The target is beta-hydroxyacyl-(acyl-carrier-protein) dehydratase FabA/FabZ from Eubacteriales.

Target sequence: MRYIFIDKIKNIDKASIEGSKFLCLNEDIFKDHFPNYPMLPAALMVEASIQLGRIFIWKESDFRYTLLPVSFEKFKFYNVITPGNILDISLSINNQEKIEYSINNIISLKTTGYYNEKKCFQGVIAFNIMSFEKLHNEKKCREYLDFLISNYQNDKNVI

Starting binder sequence: HLLLLVIALILQYAQLHGGADIEVNINVEDIIKRLKKKSGKDKDDVAKVIVEIVKEMAEDNGIDIEDAEEVIEFAKEFLN

Co-folded model of the target and the binder:
């Protein structure tokens, strides 16, 4: 099972997005091959980061653009080896300059991950900006984003 | 599909063996070039190609993969 769905947007603005993925770490392939190290697989951390970055640009561009990773830079992993159920990820624009969203430009997003409130990774993903319709179905992705945004707005209004 | 597997394996080994003092850099075009080069001449076992690329790129990042058998077994299960 390879789809990673971000379950919650915790914050979003013009330069950053924070989100959560609820995890079931009883899985699976990695556990069987690394039985002495019950840890969050790096694959899940990376895919969650990519998906969160895509959610960010879909929102900012009204589904005109998406992202394709081209490099993973300066990745570090911290030794957090505990069972848990929530991965929190923060992405922000790595360069402080203005970003112009256009096809074939590169955007670099700094990703920092926390597993049960402990920092578990950091790095930068450089993305190529691509046409959304080349990779995704707009109806499906828009329904997903609408669900995330509705829950985010409700959380702000409930208090 | 195969790109994400190579990336995941390199980062997993960095997580297990590299510690916080190792910075890992992965260029996706480099993976594509290596896949094309090895696939054009090697029709035998996709898992062996993946292990070779993962070992090469992990070593470029200062991570020594001592036991290829573990990587082979993981790649086979991941591809199934």
């Amino acid at each position: 099972m390879r789809y990673i769905f971000i379950d919650k947007i915790k914050n979003i603005d013009k330069a950053s997005i924070e989100g959560s993925k609820f995890l079931c770490l009883n899985e699976d392939i990695f556990k069987d091959h690394f039985p002495n190290y019950p840890m969050l697989p790096a694959a899940l951390m990376v895919e969650a980061s990519i998906q969160l970055g895509r959610i960010f640009i879909w929102k900012e561009s009204d589904f005109r653009y998406t992202l394709l990773p081209v490099s993973f830079e300066k990745f570090k992993f911290y030794n957090v080896i505990t069972p848990g159920n929530i991965l929190d990820i923060s992405l922000s624009i790595n360069n402080q300059e203005k970003i112009e969203y256009s096809i074939n430009n590169i955007i670099s997003l700094k990703t920092t991950g926390y597993y049960n409130e402990k920092k578990c990774f950091q790095g930068v993903i450089a993305f190529n900006i691509m046409s959304f319709e080349k990779l995704h179905n707009e109806k499906k992705c828009r329904e997903y984003l609408d669900f995330l945004i509705s829950n985010y707005q409700n959380d702000k209004n409930v208090i | 599909h195969l790109l994400l597997l190579v990336i995941a394996l390199i980062l997993q080994y960095a997580q297990l063996h590299g510690g916080a003092d190792i910075e890992v850099n992965i260029n996706v075009e480099d993976i594509i070039k290596r896949l094309k080069k090895k696939s054009g001449k090697d029709k035998d076992d996709v898992a062996k190609v993946i292990v070779e690329i993962v070992k090469e790129m992990a070593e470029d990042n200062g991570i020594d993969i001592e036991d290829a058998e573990e990587v082979i077994e993981f790649a086979k299960e991941f591809l199934n």

All structures and binding outcomes described here are computed predictions, not laboratory measurements.

## Variant 1: the binder's strand

Checked by computation, Val24Ala + Asn27Arg looks like a wash for binding, so the starting design stays. Binder residue 24 makes backbone hydrogen bonds with target Lys74 and Phe75 as either valine or alanine, as expected for bonds that need no side chain. Residue 27 only grazes target Val70 and Ser71, before and after.

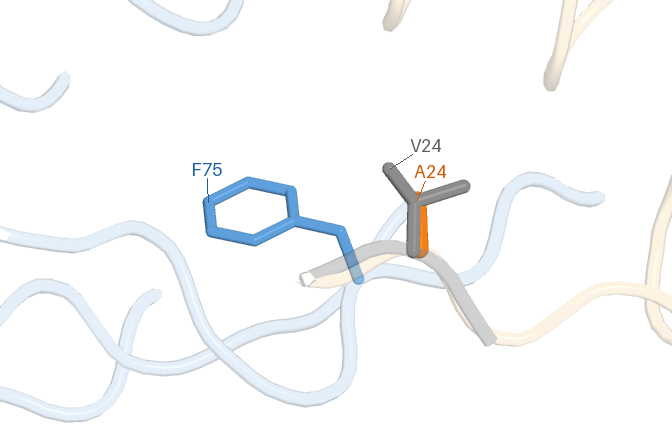
Val24Ala beside target Phe75, with the old side chain gray, the new one orange and the target blue. Throughout, dashed lines are the polar contacts of just the one model drawn; the text goes by what most predictions agree on, which may be fewer bonds.

## Variant 2: helices 2 and 4

The predicted effect of Val28Leu + Glu77Asp is that binding gets neither stronger nor weaker. In helix 2, leucine keeps valine's backbone hydrogen bond to target Val70 and its packing on Val70 and Phe72, and also reaches Pro69, without evident benefit. Binder residue 77, in helix 4, makes no lasting contact either way. Neither substitution is kept.

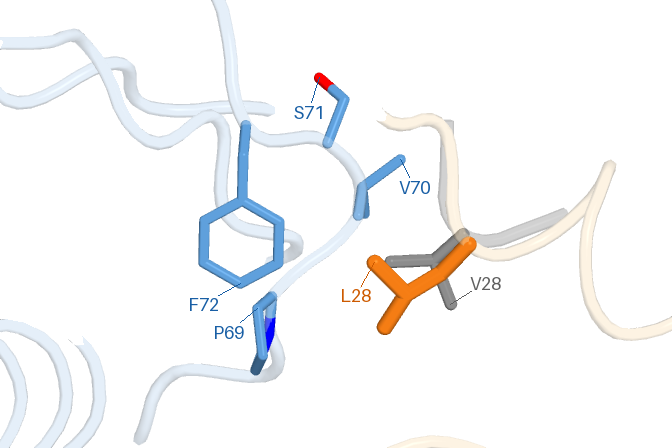
Val28Leu among target Pro69, Val70, Ser71 and Phe72.

## Variant 3: larger side chains

Summary for His1Trp + Asn25Trp + Val28Leu: a predicted setback against the starting design. Binder residue 1 stays off the target, and Leu28 repeats the contacts it made in a neutral variant. Suspicion therefore falls on strand position 25, where asparagine's hydrogen bond to the backbone of target Lys74 gives way to tryptophan packing on Glu73 and Lys74. A ring may be a poor trade for that bond.

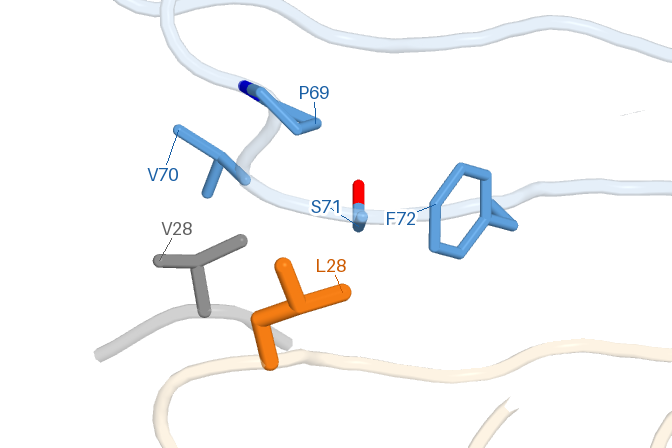
Val28Leu next to target Pro69, Val70 and Phe72.

## Variant 4: two methionines

In the model, Gln15Met + Phe74Met looks like a binding upgrade and becomes the best design so far. In helix 1, Gln15 packed on target Met39 and Phe77 and hydrogen-bonded to the Leu40 backbone. Methionine gives up that bond and lies against Ala42, Met45 and Phe77, nonpolar surroundings that plausibly suit its flexible, oily chain.

In helix 4, binder residue 74 loses its contact with target His33, while binder Phe78 gains His33 and Pro41. Either substitution could be responsible, and both carry forward.

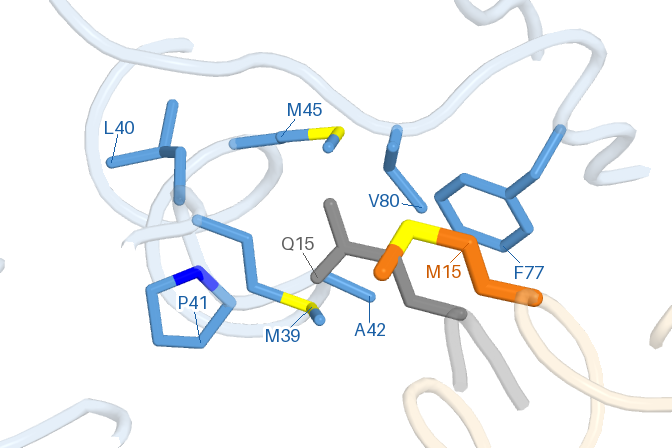
Gln15Met among target Met39, Leu40, Ala42, Met45 and Phe77.

## Variant 5: helix 1, loop and strand

The predicted effect of Leu11Ala + Gly19Tyr + Val24Leu is much weaker binding than with the two-methionine design. Binder Leu11 packed on target Val46 and Phe77, whereas alanine only brushes Ala42. Leu24 keeps the strand's hydrogen bonds and reaches target Phe77, but Tyr19 in the loop finds no stable partner. The binder shifts, and its Gln12 loses a hydrogen bond to the target's Ala42 backbone. Lost hydrophobic bulk at 11 is a plausible cause, as is replacing a flexible glycine.

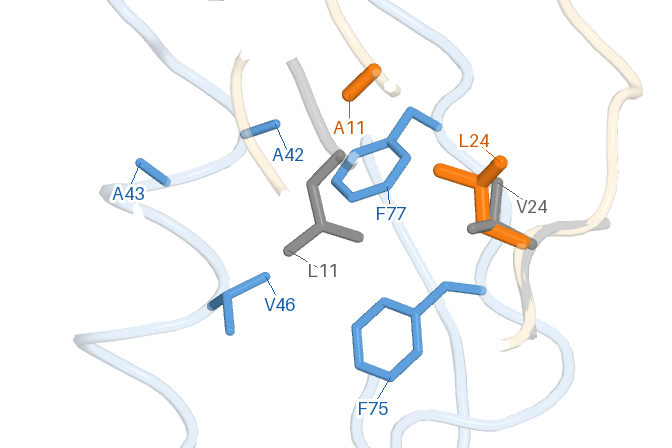
Val24Leu and Leu11Ala near target Ala42, Val46, Phe75 and Phe77.

## Variant 6: positions 12 and 19

Summary for Gln12Pro + Gly19Trp: a large predicted setback. Binder Gln12 packed on target Phe34 and hydrogen-bonded to the Ala42 backbone. Proline does neither and, lacking a backbone NH, tends to disrupt helices. Trp19 makes no lasting contact, and the binder again moves, with its Ala20 leaving target Tyr78. Both variants with a large ring at 19 fare badly, though neither tests it alone.

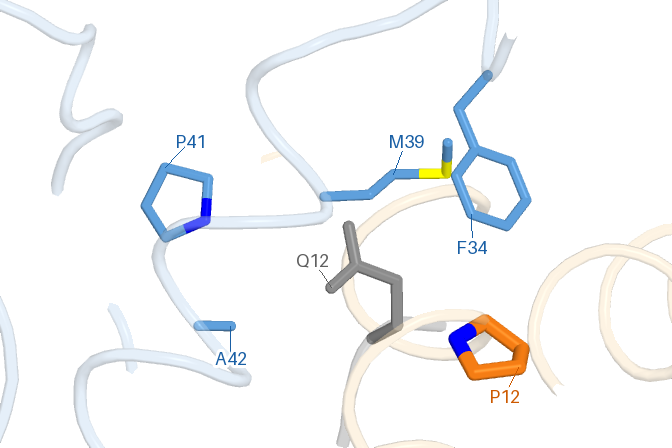
Gln12Pro near target Phe34, Met39, Pro41 and Ala42.

## Variant 7: positions 7, 8 and 77

Checked by computation, Ile7Met + Ala8Glu + Glu77Asp looks like a binding downgrade. In helix 1, Met7 packs on target Phe72 as isoleucine did. Glu8 replaces a slight touch with packing on target Pro41 and Ala43 and hydrogen bonds to the Ala42 and Ala43 backbone. However, binder Leu11 loses target Val46, and residues 12 and 77 loosen their hold on target Phe34. The new bonds may not repay the cost of burying a charge and disturbing nearby packing.

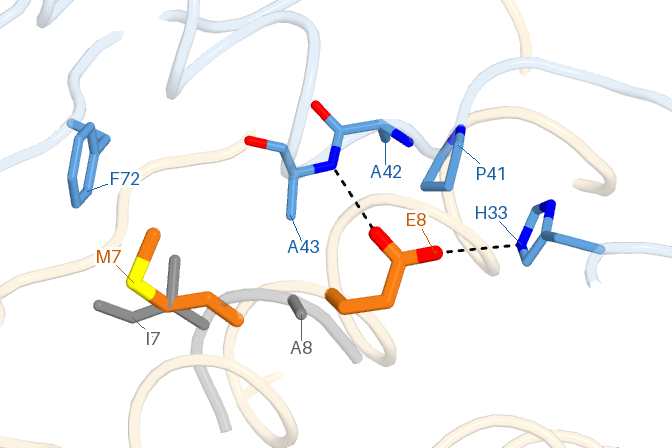
Ala8Glu and Ile7Met with target Pro41, Ala42, Ala43 and Phe72.

## Variant 8: helix 1 and the loop

The predicted effect of Leu11Phe + Ala20Pro + Ile22Gln is stronger binding, making this the best design so far. Where binder Leu11 reached target Val46 and Phe77, phenylalanine also meets Met45, Phe72 and Phe75. Its broad ring seems well matched to this aromatic-rich patch. The binder repositions, bringing its Leu4 and Ile7 onto target Val46.

Pro20 packs on target Tyr78 as alanine did and may stiffen the loop, while residue 22 still only skims target Phe75 and Lys76. The contacts point to Phe11, but the three substitutions are not separated, and all carry forward.

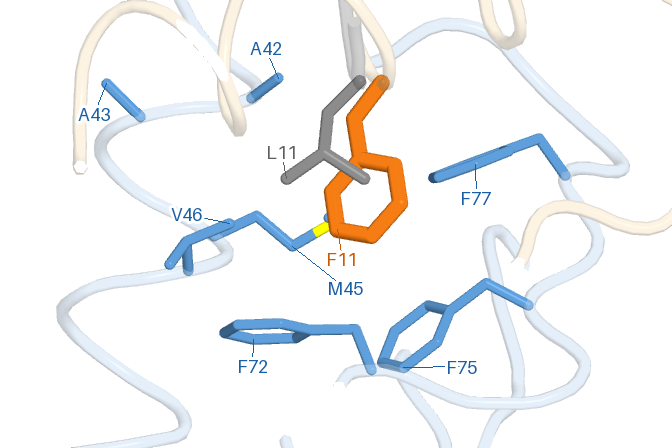
Leu11Phe among target Met45, Val46, Phe72, Phe75 and Phe77.

## Variant 9: positions 15, 20 and 25

Summary for Met15Glu + Pro20Ser + Asn25Tyr: a large predicted setback against the Phe11 design. Binder Met15 now packs on target Ala42, Phe77, Val80 and Ile81; glutamate keeps only Phe77 and Val80 and brings a charge to a nonpolar site. Ser20 lets go of target Tyr78, and Tyr25 trades the hydrogen bond to target Lys74 for packing on Glu73 and Lys74. All three could contribute.

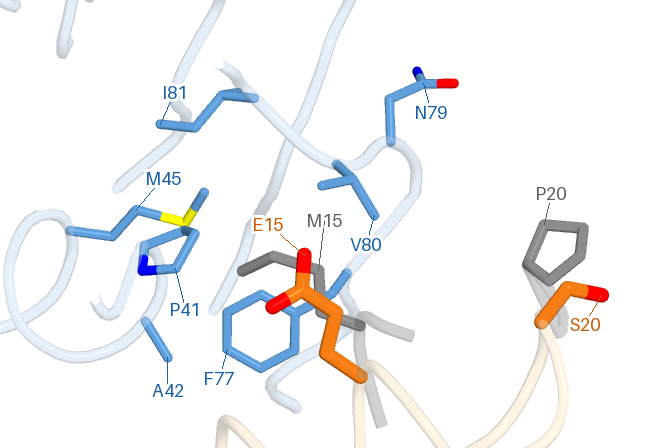
Met15Glu and Pro20Ser near target Ala42, Phe77, Val80 and Ile81.

## Variant 10: helix 4

In the model, Ile72Lys + Glu77Gln + Phe78Met looks like a wash and is not kept. Binder residue 72 stays off the target and residue 77 remains marginal. Residue 78 moves from target Asn36 and Tyr37 to Tyr37 and Leu40, suggesting that this loop accepts a nonaromatic partner too.

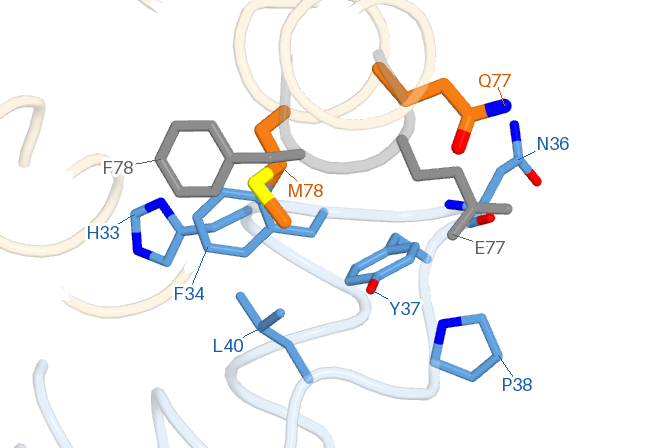
Phe78Met and Glu77Gln beside target His33, Asn36, Tyr37 and Leu40.

## Variant 11: two loop residues

The expected effect of Gln22Thr + Asp45Glu is that binding gets weaker. Binder residue 22 grazes target Phe75 and Lys76 in both forms, and residue 45 never settles on the target. The contacts do not explain the decline.

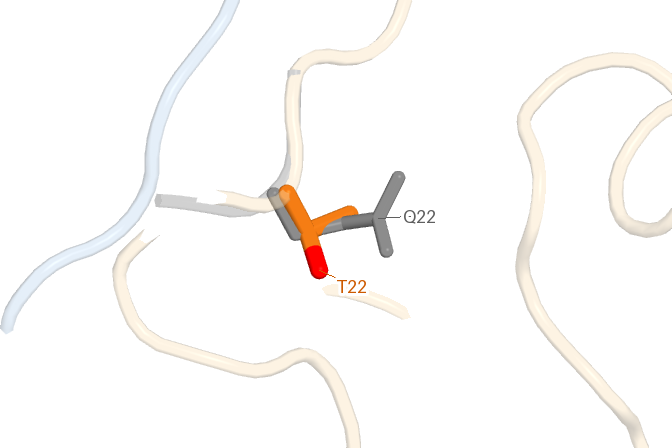
Gln22Thr, with no target residue close enough to be drawn.

## Variant 12: positions 22, 39 and 68

Summary for Gln22Thr + Ser39Gly + Ala68Ile: a neutral change in predicted binding, not carried forward. Thr22 makes the same slight contacts, and binder residues 39 and 68, in helices 2 and 4, remain off the target. Since threonine is tolerated here, it cannot simply be blamed for the previous result.

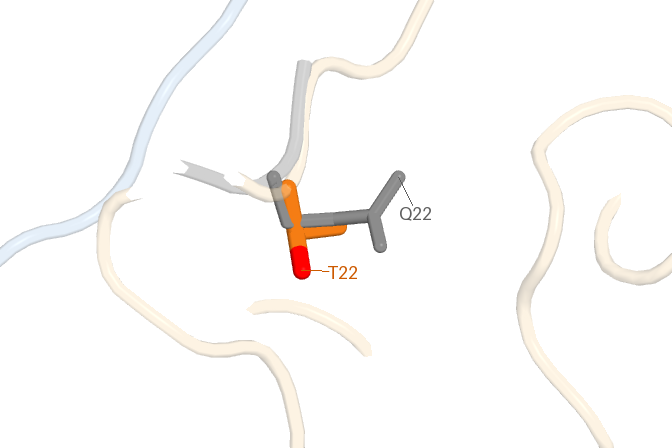
Gln22Thr, again with no target residue near enough to show.

## Variant 13: polar side chains

Checked by computation, Phe11Gln + Met15Asp + Glu77Gln looks like a severe binding downgrade. Of Phe11's partners, glutamine retains only target Phe77, and Asp15 has no lasting contact. The binder shifts and its Gln12 loses the bond to target Ala42, although binder Gln77 reaches target Phe34. Polar groups give up water when buried, and these nonpolar patches probably offer little in return.

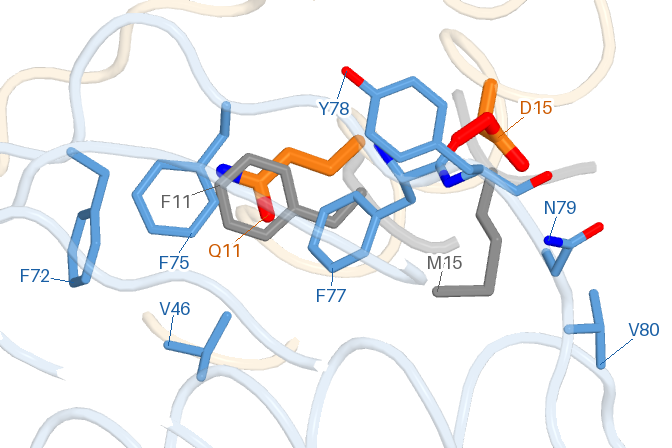
Phe11Gln and Met15Asp near target Val46, Phe72, Phe75, Phe77 and Val80.

## Variant 14: near the binder's ends

The computed effect of Leu4Pro + Glu77Pro + Phe78Met is essentially unchanged binding, so none is kept. Early in helix 1, Pro4 abandons leucine's packing on target Tyr37, Val46 and Glu47. Pro77 only brushes target Asn36, and Met78 moves to target Leu40. The lost contacts appear dispensable, and prolines may be easier to accommodate near the chain's ends.

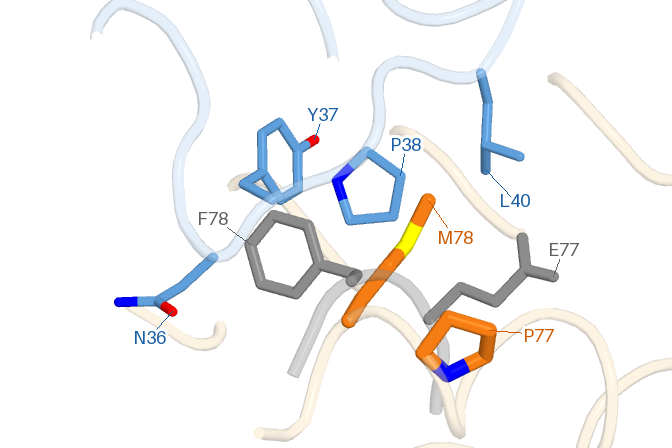
Phe78Met and Glu77Pro beside target Asn36, Tyr37, Pro38 and Leu40.

## Variant 15: positions 11, 77 and 78

Summary for Phe11Ala + Glu77Asp + Phe78Tyr: a predicted setback. Binder Ala11 holds only target Phe77, leaving Met45, Val46, Phe72 and Phe75 without the ring. In helix 4, Asp77 packs on target Asn36, and Tyr78 on His33, Phe34 and Tyr37. These peripheral contacts apparently cannot make up for the vacated hydrophobic patch.

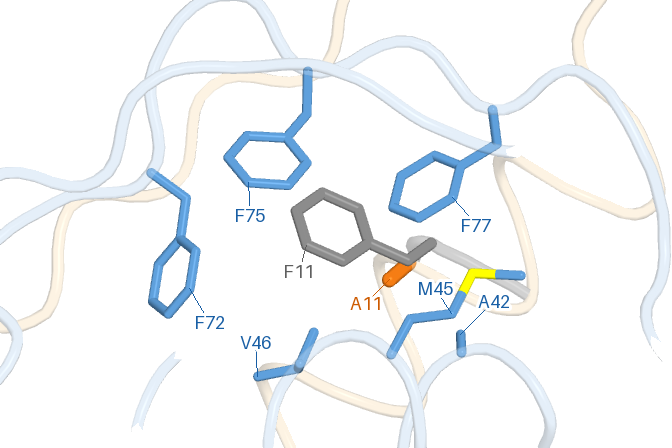
Phe11Ala facing target Met45, Val46, Phe72, Phe75 and Phe77.

## Variant 16: loop into strand

In the model, Gln22Arg + Glu23Phe + Asn25Phe looks like a binding downgrade. Arg22 stays marginal. Phe23 packs on target Lys74 and Lys76 as glutamate did, but without a complementary charge. Phe25 lies on target Glu73 and Lys74 and loses asparagine's hydrogen bond. Every aromatic tried at 25 loses that bond and accompanies a decline, suggesting that this charged stretch prefers polar partners.

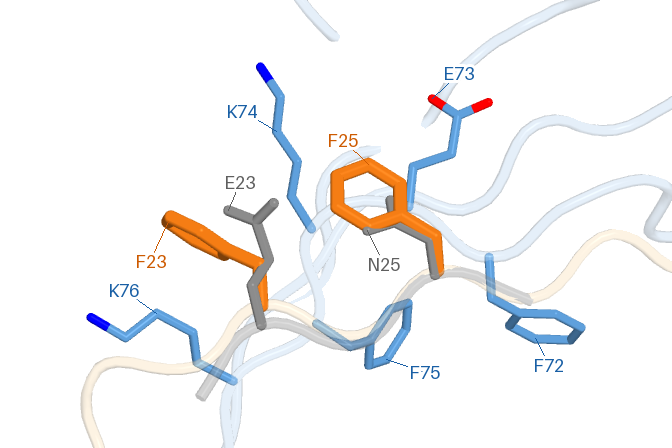
Glu23Phe and Asn25Phe along target Glu73, Lys74 and Lys76.

## Variant 17: two valines and an asparagine

The predicted effect of Leu4Val + Phe11Val + Glu77Asn is weaker binding. Binder Val4 keeps only target Glu47, and residue 77 stays marginal. Val11 contacts target Ala42, Met45 and Phe77 but misses Val46, Phe72 and Phe75. Because losing Leu4 was tolerated earlier, position 11 is the likelier cause: it seems to need size as well as hydrophobicity.

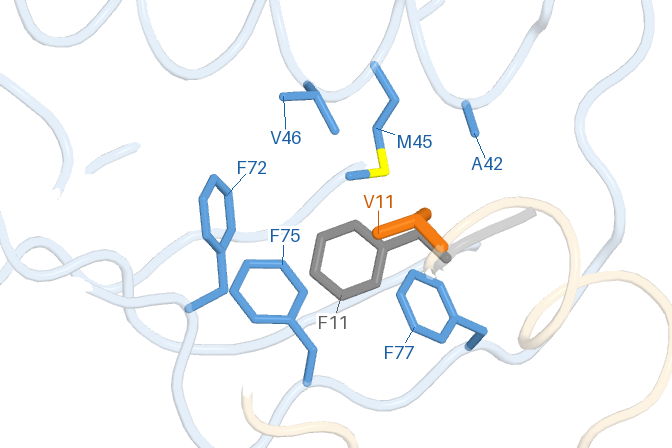
Phe11Val among target Ala42, Met45, Val46, Phe72, Phe75 and Phe77.

## Variant 18: positions 4 and 77

Summary for Leu4Pro + Glu77Gln: a neutral change in predicted binding, and neither is kept. Pro4 again leaves the target, while binder Gln77 packs on target Tyr37. Binder Ile7 loses target Val46 and Met15 gains target Pro41. This second neutral result supports the view that Leu4's contacts matter little.

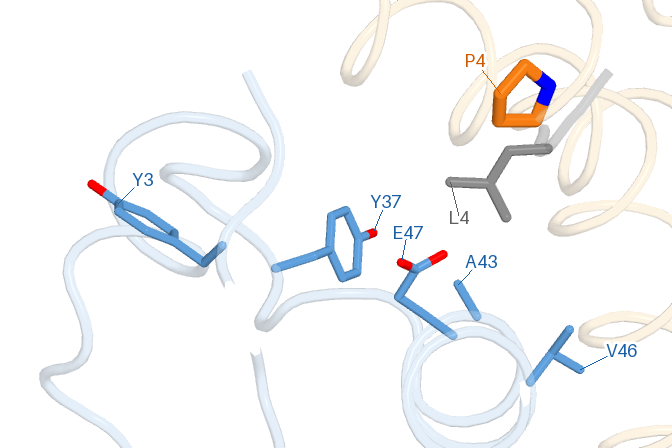
Leu4Pro near target Tyr37, Ala43, Val46 and Glu47.

## The resulting design

The best design overall is variant 8, carrying Leu11Phe + Gln15Met + Ala20Pro + Ile22Gln + Phe74Met. It is predicted to bind far better than the start, with a confidently modelled interface.

Final binder sequence: HLLLLVIALIFQYAMLHGGPDQEVNINVEDIIKRLKKKSGKDKDDVAKVIVEIVKEMAEDNGIDIEDAEEVIEMAKEFLN

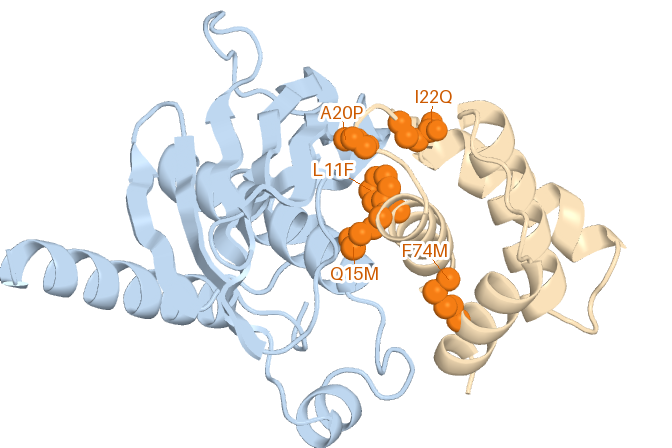
The final complex, with the target pale blue, the binder pale orange and side chains that differ from the start as orange spheres.

## What this target wants

The predictions favor two hydrophobic anchors on binder helix 1: a large aromatic at 11 against target Met45, Val46, Phe72, Phe75 and Phe77, and methionine at 15 against Ala42, Phe77, Val80 and Ile81. Between them, Gln12 hydrogen-bonds to the target's Ala42 backbone. Binder residues 24, 26 and 28 make backbone bonds along the target from Val70 to Phe75. The favored design also keeps polar Glu23 and Asn25 beside target Lys74, and Pro20 on target Tyr78. Binder positions 4, 77 and 78 appear forgiving.

The predictions disfavor small or polar residues at 11, acids at 8 or 15, proline at 12, and aromatics at 19, 23 or 25. Each was tried alongside other substitutions, so these are inferences, best supported where the pattern recurs, as at positions 11, 15 and 25.